Q: An arginine stands out among the mostly small side chains of this site on a DUF5666 domain-containing protein from Microbulbifer. How does the starting nanobody meet it?

The target sequence is: MKKALLLFCALCSVNGWASGGYIAQSVEITAVANTAANGMSFTVKTANGNGLCNGESITFPLSVAGNAGNNEEIHSRAYAAALTALTTGKKVSIYSYEDSSVCNRAAFIEIFQ

The nanobody starts as: EVQLVESGGGLVQPGGSLRLSCAASGFTISSRLSSWVRQAPGKGLEWIGEIDSGGSTAYNPSLKSLVTISRDNSKNTLYLQMNSLRAEDTATYYCTAQGDSKDWSADGLFYWGQGTTVTVSS

The predicted pose of the binder on its target:
Amino acid sequence: MKKALLLFCALCSVNGWASGGYIAQSVEITAVANTAANGMSFTVKTANGNGLCNGESITFPLSVAGNAGNNEEIHSRAYAAALTALTTGKKVSIYSYEDSSVCNRAAFIEIFQ
Amino acid sequence: EVQLVESGGGLVQPGGSLRLSCAASGFTISSRLSSWVRQAPGKGLEWIGEIDSGGSTAYNPSLKSLVTISRDNSKNTLYLQMNSLRAEDTATYYCTAQGDSKDWSADGLFYWGQGTTVTVSS
Repeated sequence: MKKALLLFCALCSVNGWASGGYIAQSVEITAVANTAANGMSFTVKTANGNGLCNGESITFPLSVAGNAGNNEEIHSRAYAAALTALTTGKKVSIYSYEDSSVCNRAAFIEIFQ
Repeated sequence: EVQLVESGGGLVQPGGSLRLSCAASGFTISSRLSSWVRQAPGKGLEWIGEIDSGGSTAYNPSLKSLVTISRDNSKNTLYLQMNSLRAEDTATYYCTAQGDSKDWSADGLFYWGQGTTVTVSS
């Protein structure tokens, strides 16, 4: 009882565990930068929507793409969606699987009207 | 102010190892996507790898077996371990870190250090 309670409180009090969640919802993509430091991350700017990262720079690192990370195909699909949204003006929502409290571990992007 | 300072460069013989450090000040390095980049004399920039805010890494496939990126959050410092060094690894090595998420500009998206020079020669 007390040990289980202490473990629960310790996990609550010390964990920086942010669960997955949308970091931007129904946003416009207003800019896309295809790399940073000639590397394998890309960055988008968003506006006119909702979420913690609306109006922020949102970075899609390769390291969180796919279940095991470093999936270049999944990462490239996200880049293509970002470009499509930029050119068509369609809204997107952007999701992080592990940490929805930051704007630099984005993995998932969905385009919709 | 925001600063990244690389250190640990110098002359090393082929086959040797070297660890570079990048001390960050003015911001918390563990909250930022951070990377190492190098530029050999007369060449363009070559991305070495990156470490995200969760500690996950990705590497340039051509360098993956030779390098390891790590971070010591208590020292606010990023590291690059390089092994089996070759003459072609002679370059200036830079660390970078994601800039302020609201400050969008071409060169303001990431902070850059001044670089540290590694020379691999016998």

A: Target R105 forms a salt bridge with binder D52 in CDR2. Elsewhere, CDR3 lies across the target's strands, and framework residues meet the loop around target A37. All structures and binding effects here are computed, with none tested by experiment. Numbering is sequential along each chain, not by an antibody scheme.

Q: What's the likely effect of S56G in the binder?

A: Likely a gain in binding, so this mutant becomes the parent sequence. In CDR2, S56 grazes target S63 and R105, while glycine grazes only S63. Binder E50 gains a hydrogen bond to the target M40 backbone, and framework V37 and L45 lose contacts with target A37 and N38. Glycine's flexibility may let the binder settle differently.

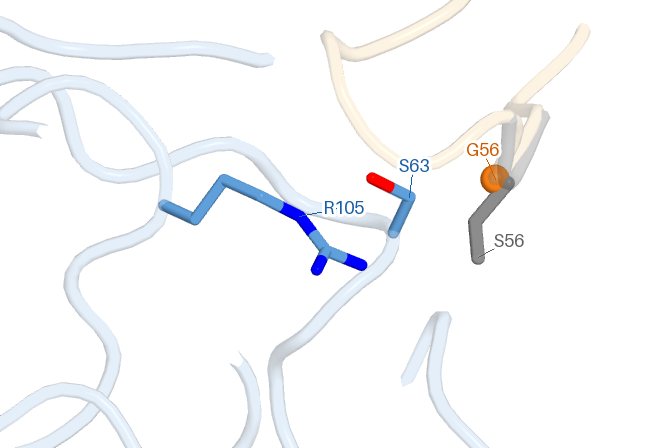
S56G is shown with the old side chain in gray, the new residue in orange, and target S63 and R105 in blue. Throughout, dashed lines are the polar contacts of just the one model drawn; the discussion ignores those that don't recur across predictions.

Q: Does S34M with A106P confer improved recognition of the target?

A: No, predicted recognition worsens. Neither position, in CDR1 and CDR3 respectively, keeps steady contact with the target before or after. Binder E50 loses its bond to target M40, but the contacts don't reveal which swap is responsible.

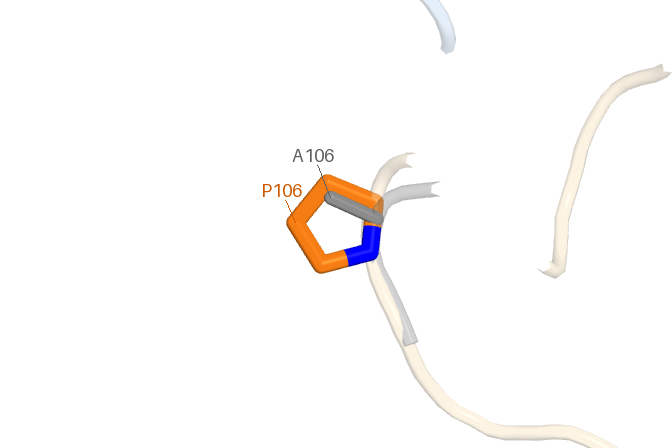
A106P is shown, with no target residue near enough to draw.

Q: Does A106P alone represent an improvement in binding?

A: No, modelled binding is neither better nor worse, and the parent sequence stays. Proline still makes no lasting contact, and the E50 bond to target M40 disappears again. That suggests the previous loss involves S34M more than that bond.

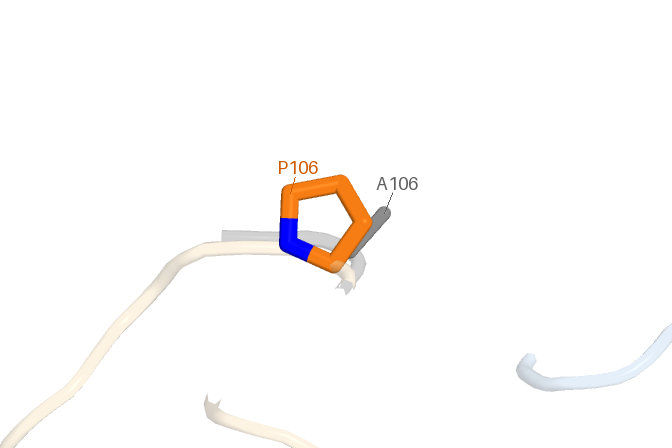
The lone A106P swap is shown, with no target residue in drawing range.

Q: What is the expected binding outcome of E50I with F110W?

A: Probably greatly diminished binding, and the mutant has no reliable pose. In the parent sequence, CDR2's E50 hydrogen-bonds to target S41 and the M40 backbone, while CDR3's F110 rests on target A36. Isoleucine's side chain cannot make those bonds, and tryptophan may be too bulky, so either could be responsible.

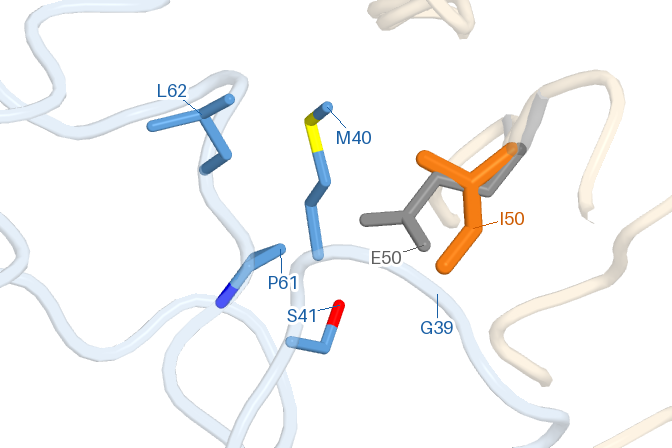
E50I is laid onto the earlier pose, beside target G39, M40, S41, P61 and L62.

Q: Is L33S with F110W an improvement or a regression over the parent sequence?

A: A large predicted regression, with no dependable placement on the target. L33 in CDR1 lightly touches target S41, T59, P61 and N104, and serine would offer less nonpolar surface there. F110W, beside target A36, is common to this mutant and the previous one, which makes it suspect without isolating it.

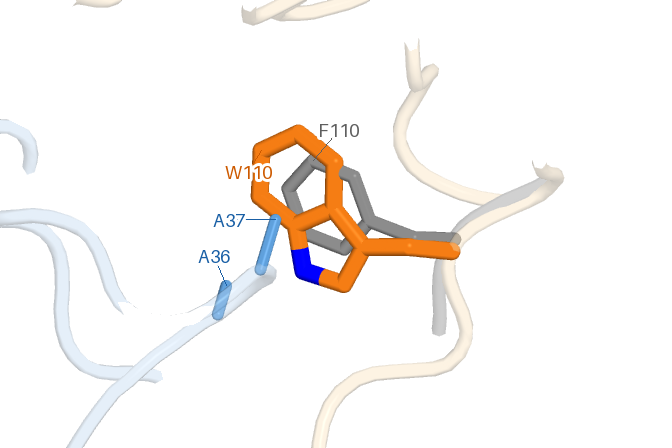
F110W is laid onto the earlier pose, beside target A36 and A37.

Q: Does A58F favour or disfavour binding?

A: It strongly disfavours binding in the predictions. This CDR2 alanine sits against target L62. The mutant's pose is too uncertain to read, but a phenyl ring plausibly cannot fit where a methyl group does.

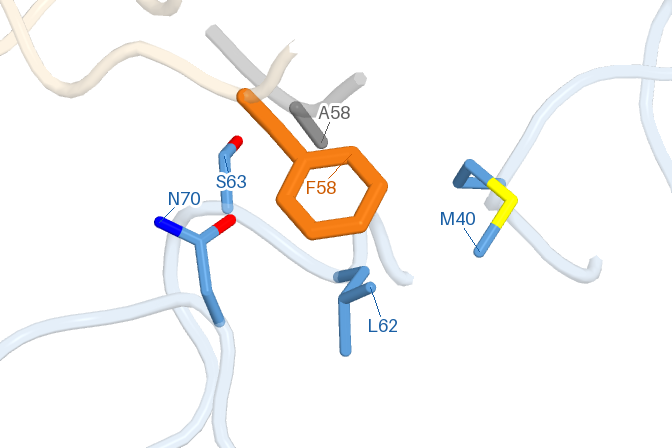
A58F is shown with target M40, L62, S63 and N70.

Q: What's the likely effect of G54K with G56N?

A: Likely a large loss in binding, with no credible pose. These CDR2 glycines skim target R105 and S63, respectively. Lysine would bring positive charge near the arginine, and either added side chain could strain a turn that relies on glycine.

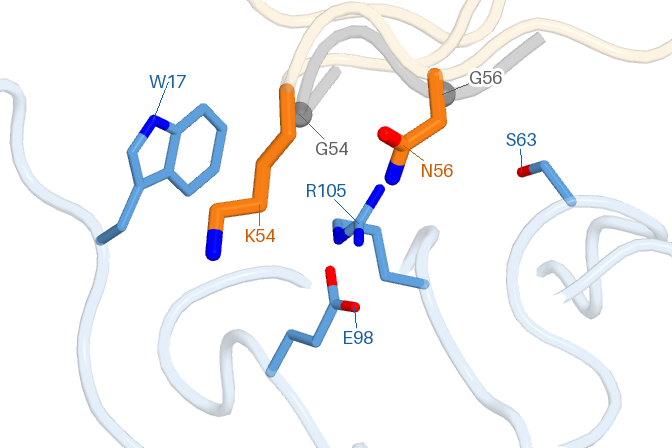
G54K and G56N are shown with target W17, S63, E98 and R105.

Q: Does A106P with F110R confer improved recognition?

A: Yes, predicted recognition improves, and both swaps join the parent sequence. Position 106, previously out of contact, now packs against target A33. R110 only brushes target A36 and A37, but binder D107 takes up the packing on A36 that F110 supplied and bonds to the A37 backbone. Binder S101 adds a backbone-to-backbone bond with target S57. Since A106P alone is neutral, the gain appears to need F110R, perhaps in cooperation with proline.

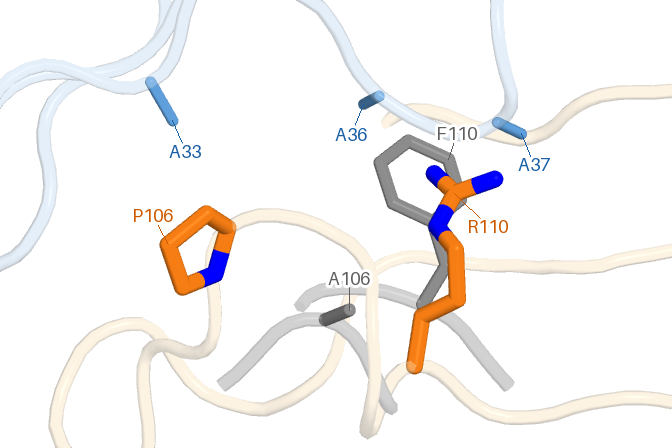
F110R and A106P are shown with target A33, A36 and A37.

Q: Does the T57V mutant represent an improvement?

A: No, computed binding is about the same, so the swap is not kept. Both residues at this CDR2 position hydrogen-bond to target N70 through the backbone, which may explain why the hydroxyl is dispensable.

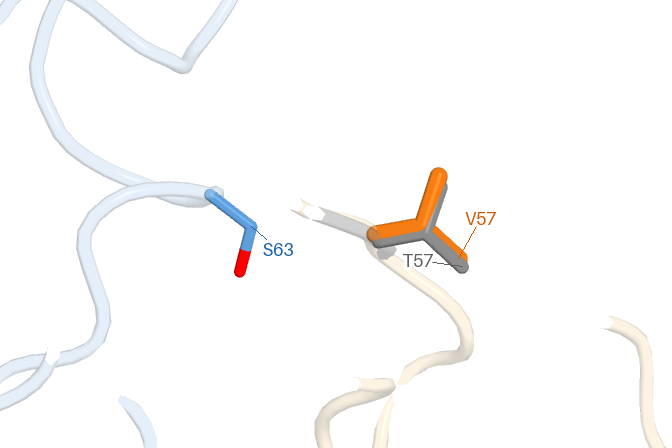
T57V is shown with target S63.

Q: What is the expected outcome of W104H?

A: Probably much diminished binding. In CDR3, W104 spreads over target A31, A33, T43, K45 and S57, whereas the smaller, more polar histidine hardly reaches K45. Binder L109 takes over from D107 at target A36 and A37, and binder D100 comes near the like-charged target E56. Lost coverage of the strands seems the main cost.

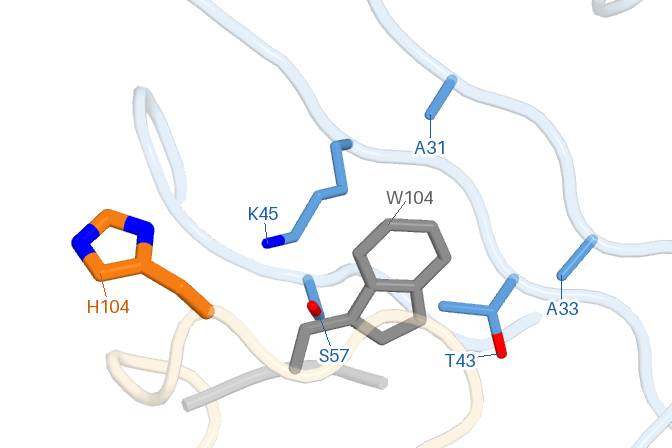
W104H is shown with target A31, A33, T43, K45 and S57.

Q: Is L33T with T57E an improvement or a regression?

A: A large predicted regression, leaving no trustworthy pose. Threonine may lose leucine's light contacts around target P61, while glutamate adds charge where the binder backbone meets target N70. Their effects cannot be separated.

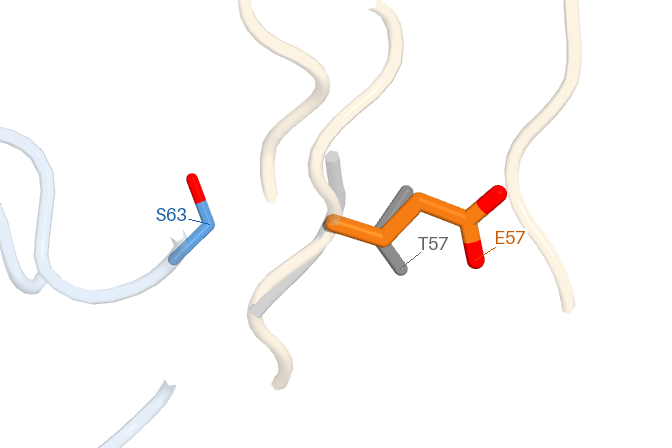
T57E is shown with target S63.

Q: Does W104L favour or disfavour binding?

A: It disfavours modelled binding. Leucine still rests on target A31, A33, T43 and K45 but gives up S57, and binder D107 loses its hold on target A36 and A37. The loss is milder than with histidine, suggesting that this patch rewards both nonpolar character and breadth.

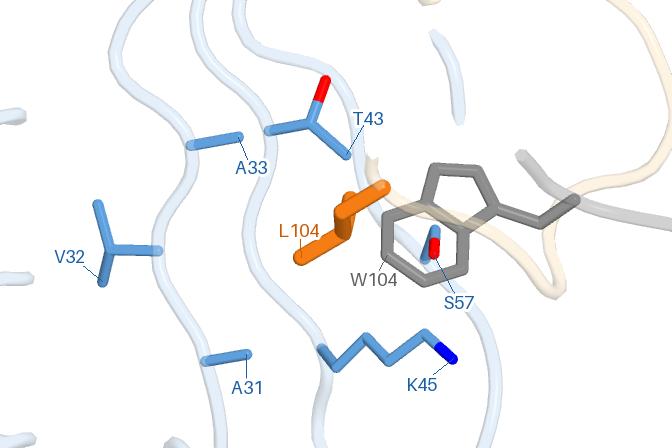
W104L is shown with the old binder laid onto the new pose, beside target A31, V32, A33, T43, K45 and S57.

Q: What's the likely effect of S101Y with K102R?

A: Likely a large loss, and the mutant cannot be placed with confidence. In CDR3, S101 hydrogen-bonds to target E56 and S57, while K102 just reaches target K45 and E56. Arginine preserves the charge, so tyrosine's bulk is the more natural suspect, though that is unproven.

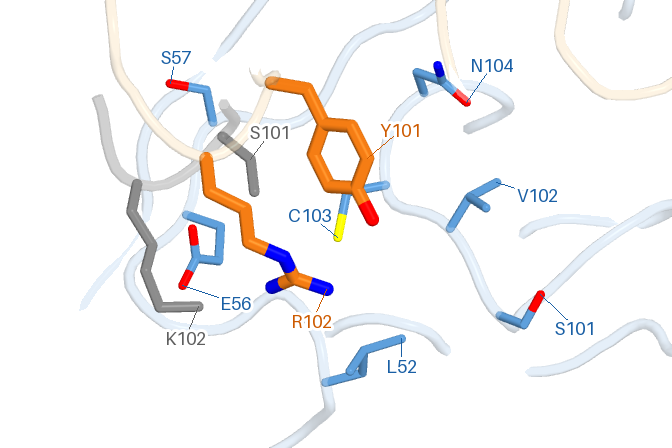
S101Y and K102R are shown with target residues including E56, S57, C103 and N104.

Q: Does D52L with S53K confer improved recognition?

A: No, predicted recognition worsens sharply, with no convincing pose. Besides its salt bridge to target R105, binder D52 hydrogen-bonds to target S63, and binder S53 bonds to target N104. The swaps remove a negative charge and add a positive one near that arginine, probably spoiling the polar fit.

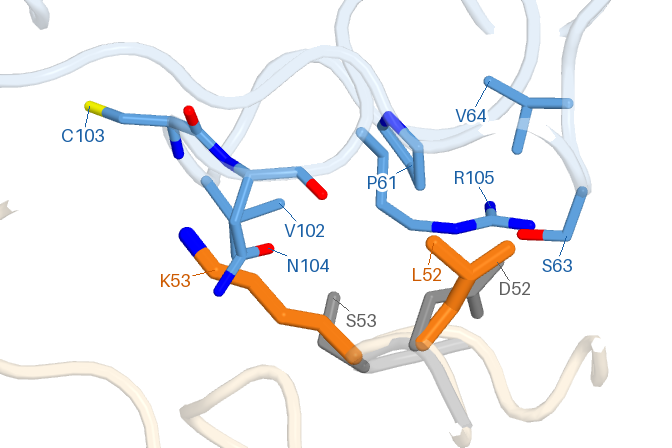
D52L and S53K are laid onto the earlier pose, with target residues including P61, S63, N104 and R105.

Q: Does S101V represent an improvement?

A: No, it is a large computed regression. Valine keeps the backbone pairing with target S57 but merely leans on target E56, where serine makes a hydrogen bond. Binder D107 also loses its contacts with target A36 and A37. A small hydrogen-bond donor seems to suit this spot, consistent with the tyrosine mutant.

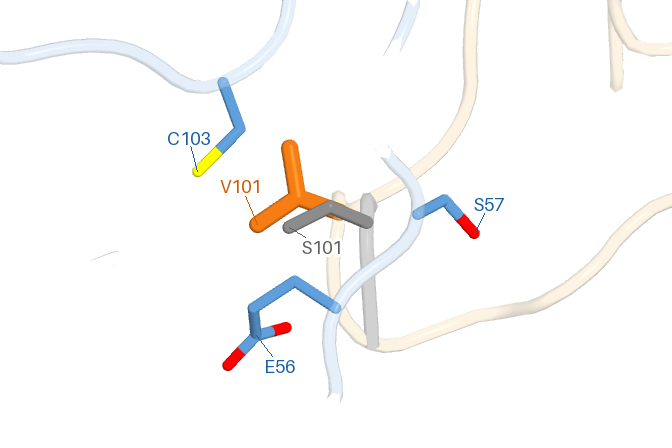
S101V is shown with target E56, S57 and C103.

Q: What is the expected outcome of Q98E?

A: Probably improved binding, and the swap enters the parent sequence. In CDR3, Q98 hydrogen-bonds to target T43 and T59. Glutamate keeps T59 and trades T43 for a bond and packing with target N104. Its carboxylate may be a better acceptor for that asparagine's amide.

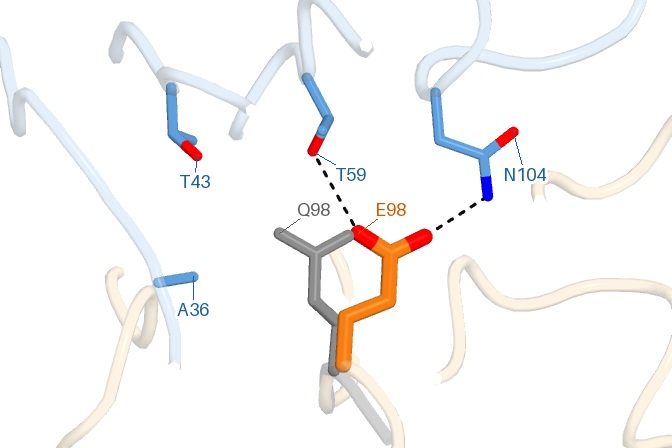
Q98E is shown with target A36, T43, T59 and N104.

Q: Which design comes out best overall?

A: The one carrying S56G, Q98E, A106P and F110R. It is predicted to bind far better than the start, with moderate confidence in its interface.

Its sequence is: EVQLVESGGGLVQPGGSLRLSCAASGFTISSRLSSWVRQAPGKGLEWIGEIDSGGGTAYNPSLKSLVTISRDNSKNTLYLQMNSLRAEDTATYYCTAEGDSKDWSPDGLRYWGQGTTVTVSS

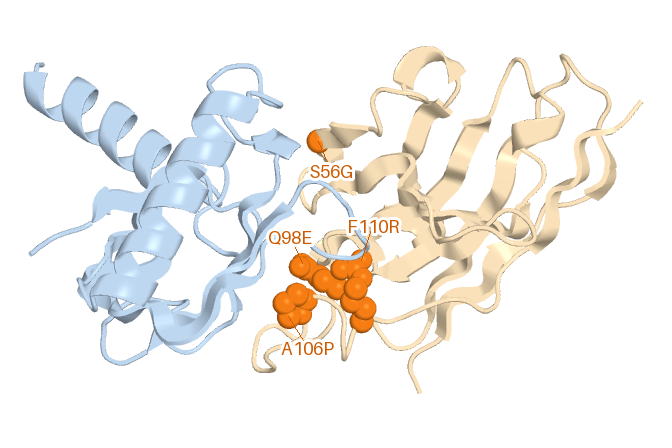
The whole final complex shows the target in pale blue and the binder in pale orange, with changed side chains as orange spheres.

Q: What does this target want from a binder?

A: The predictions favour acidic side chains at three binder positions: D52 for target R105 and S63, E50 for the target M40 backbone, and E98 for target T59 and N104. They also favour a broad aromatic at 104 over the target's strands and a small hydroxyl at 101 beside target E56. Framework W47 covers the target loop from A37 to M40, and P106 with R110 is favoured as a pair, with binder D107 meeting target A36 and A37.

They favour keeping CDR2 compact, with glycine at 56 and alanine at 58. They argue against bulk at 58, a smaller residue at 104 and a nonpolar one at 101. More tentatively, since the evidence comes from paired swaps, they discourage replacing L33, removing the CDR2 acids, placing tryptophan at 110 or bringing lysine near target R105.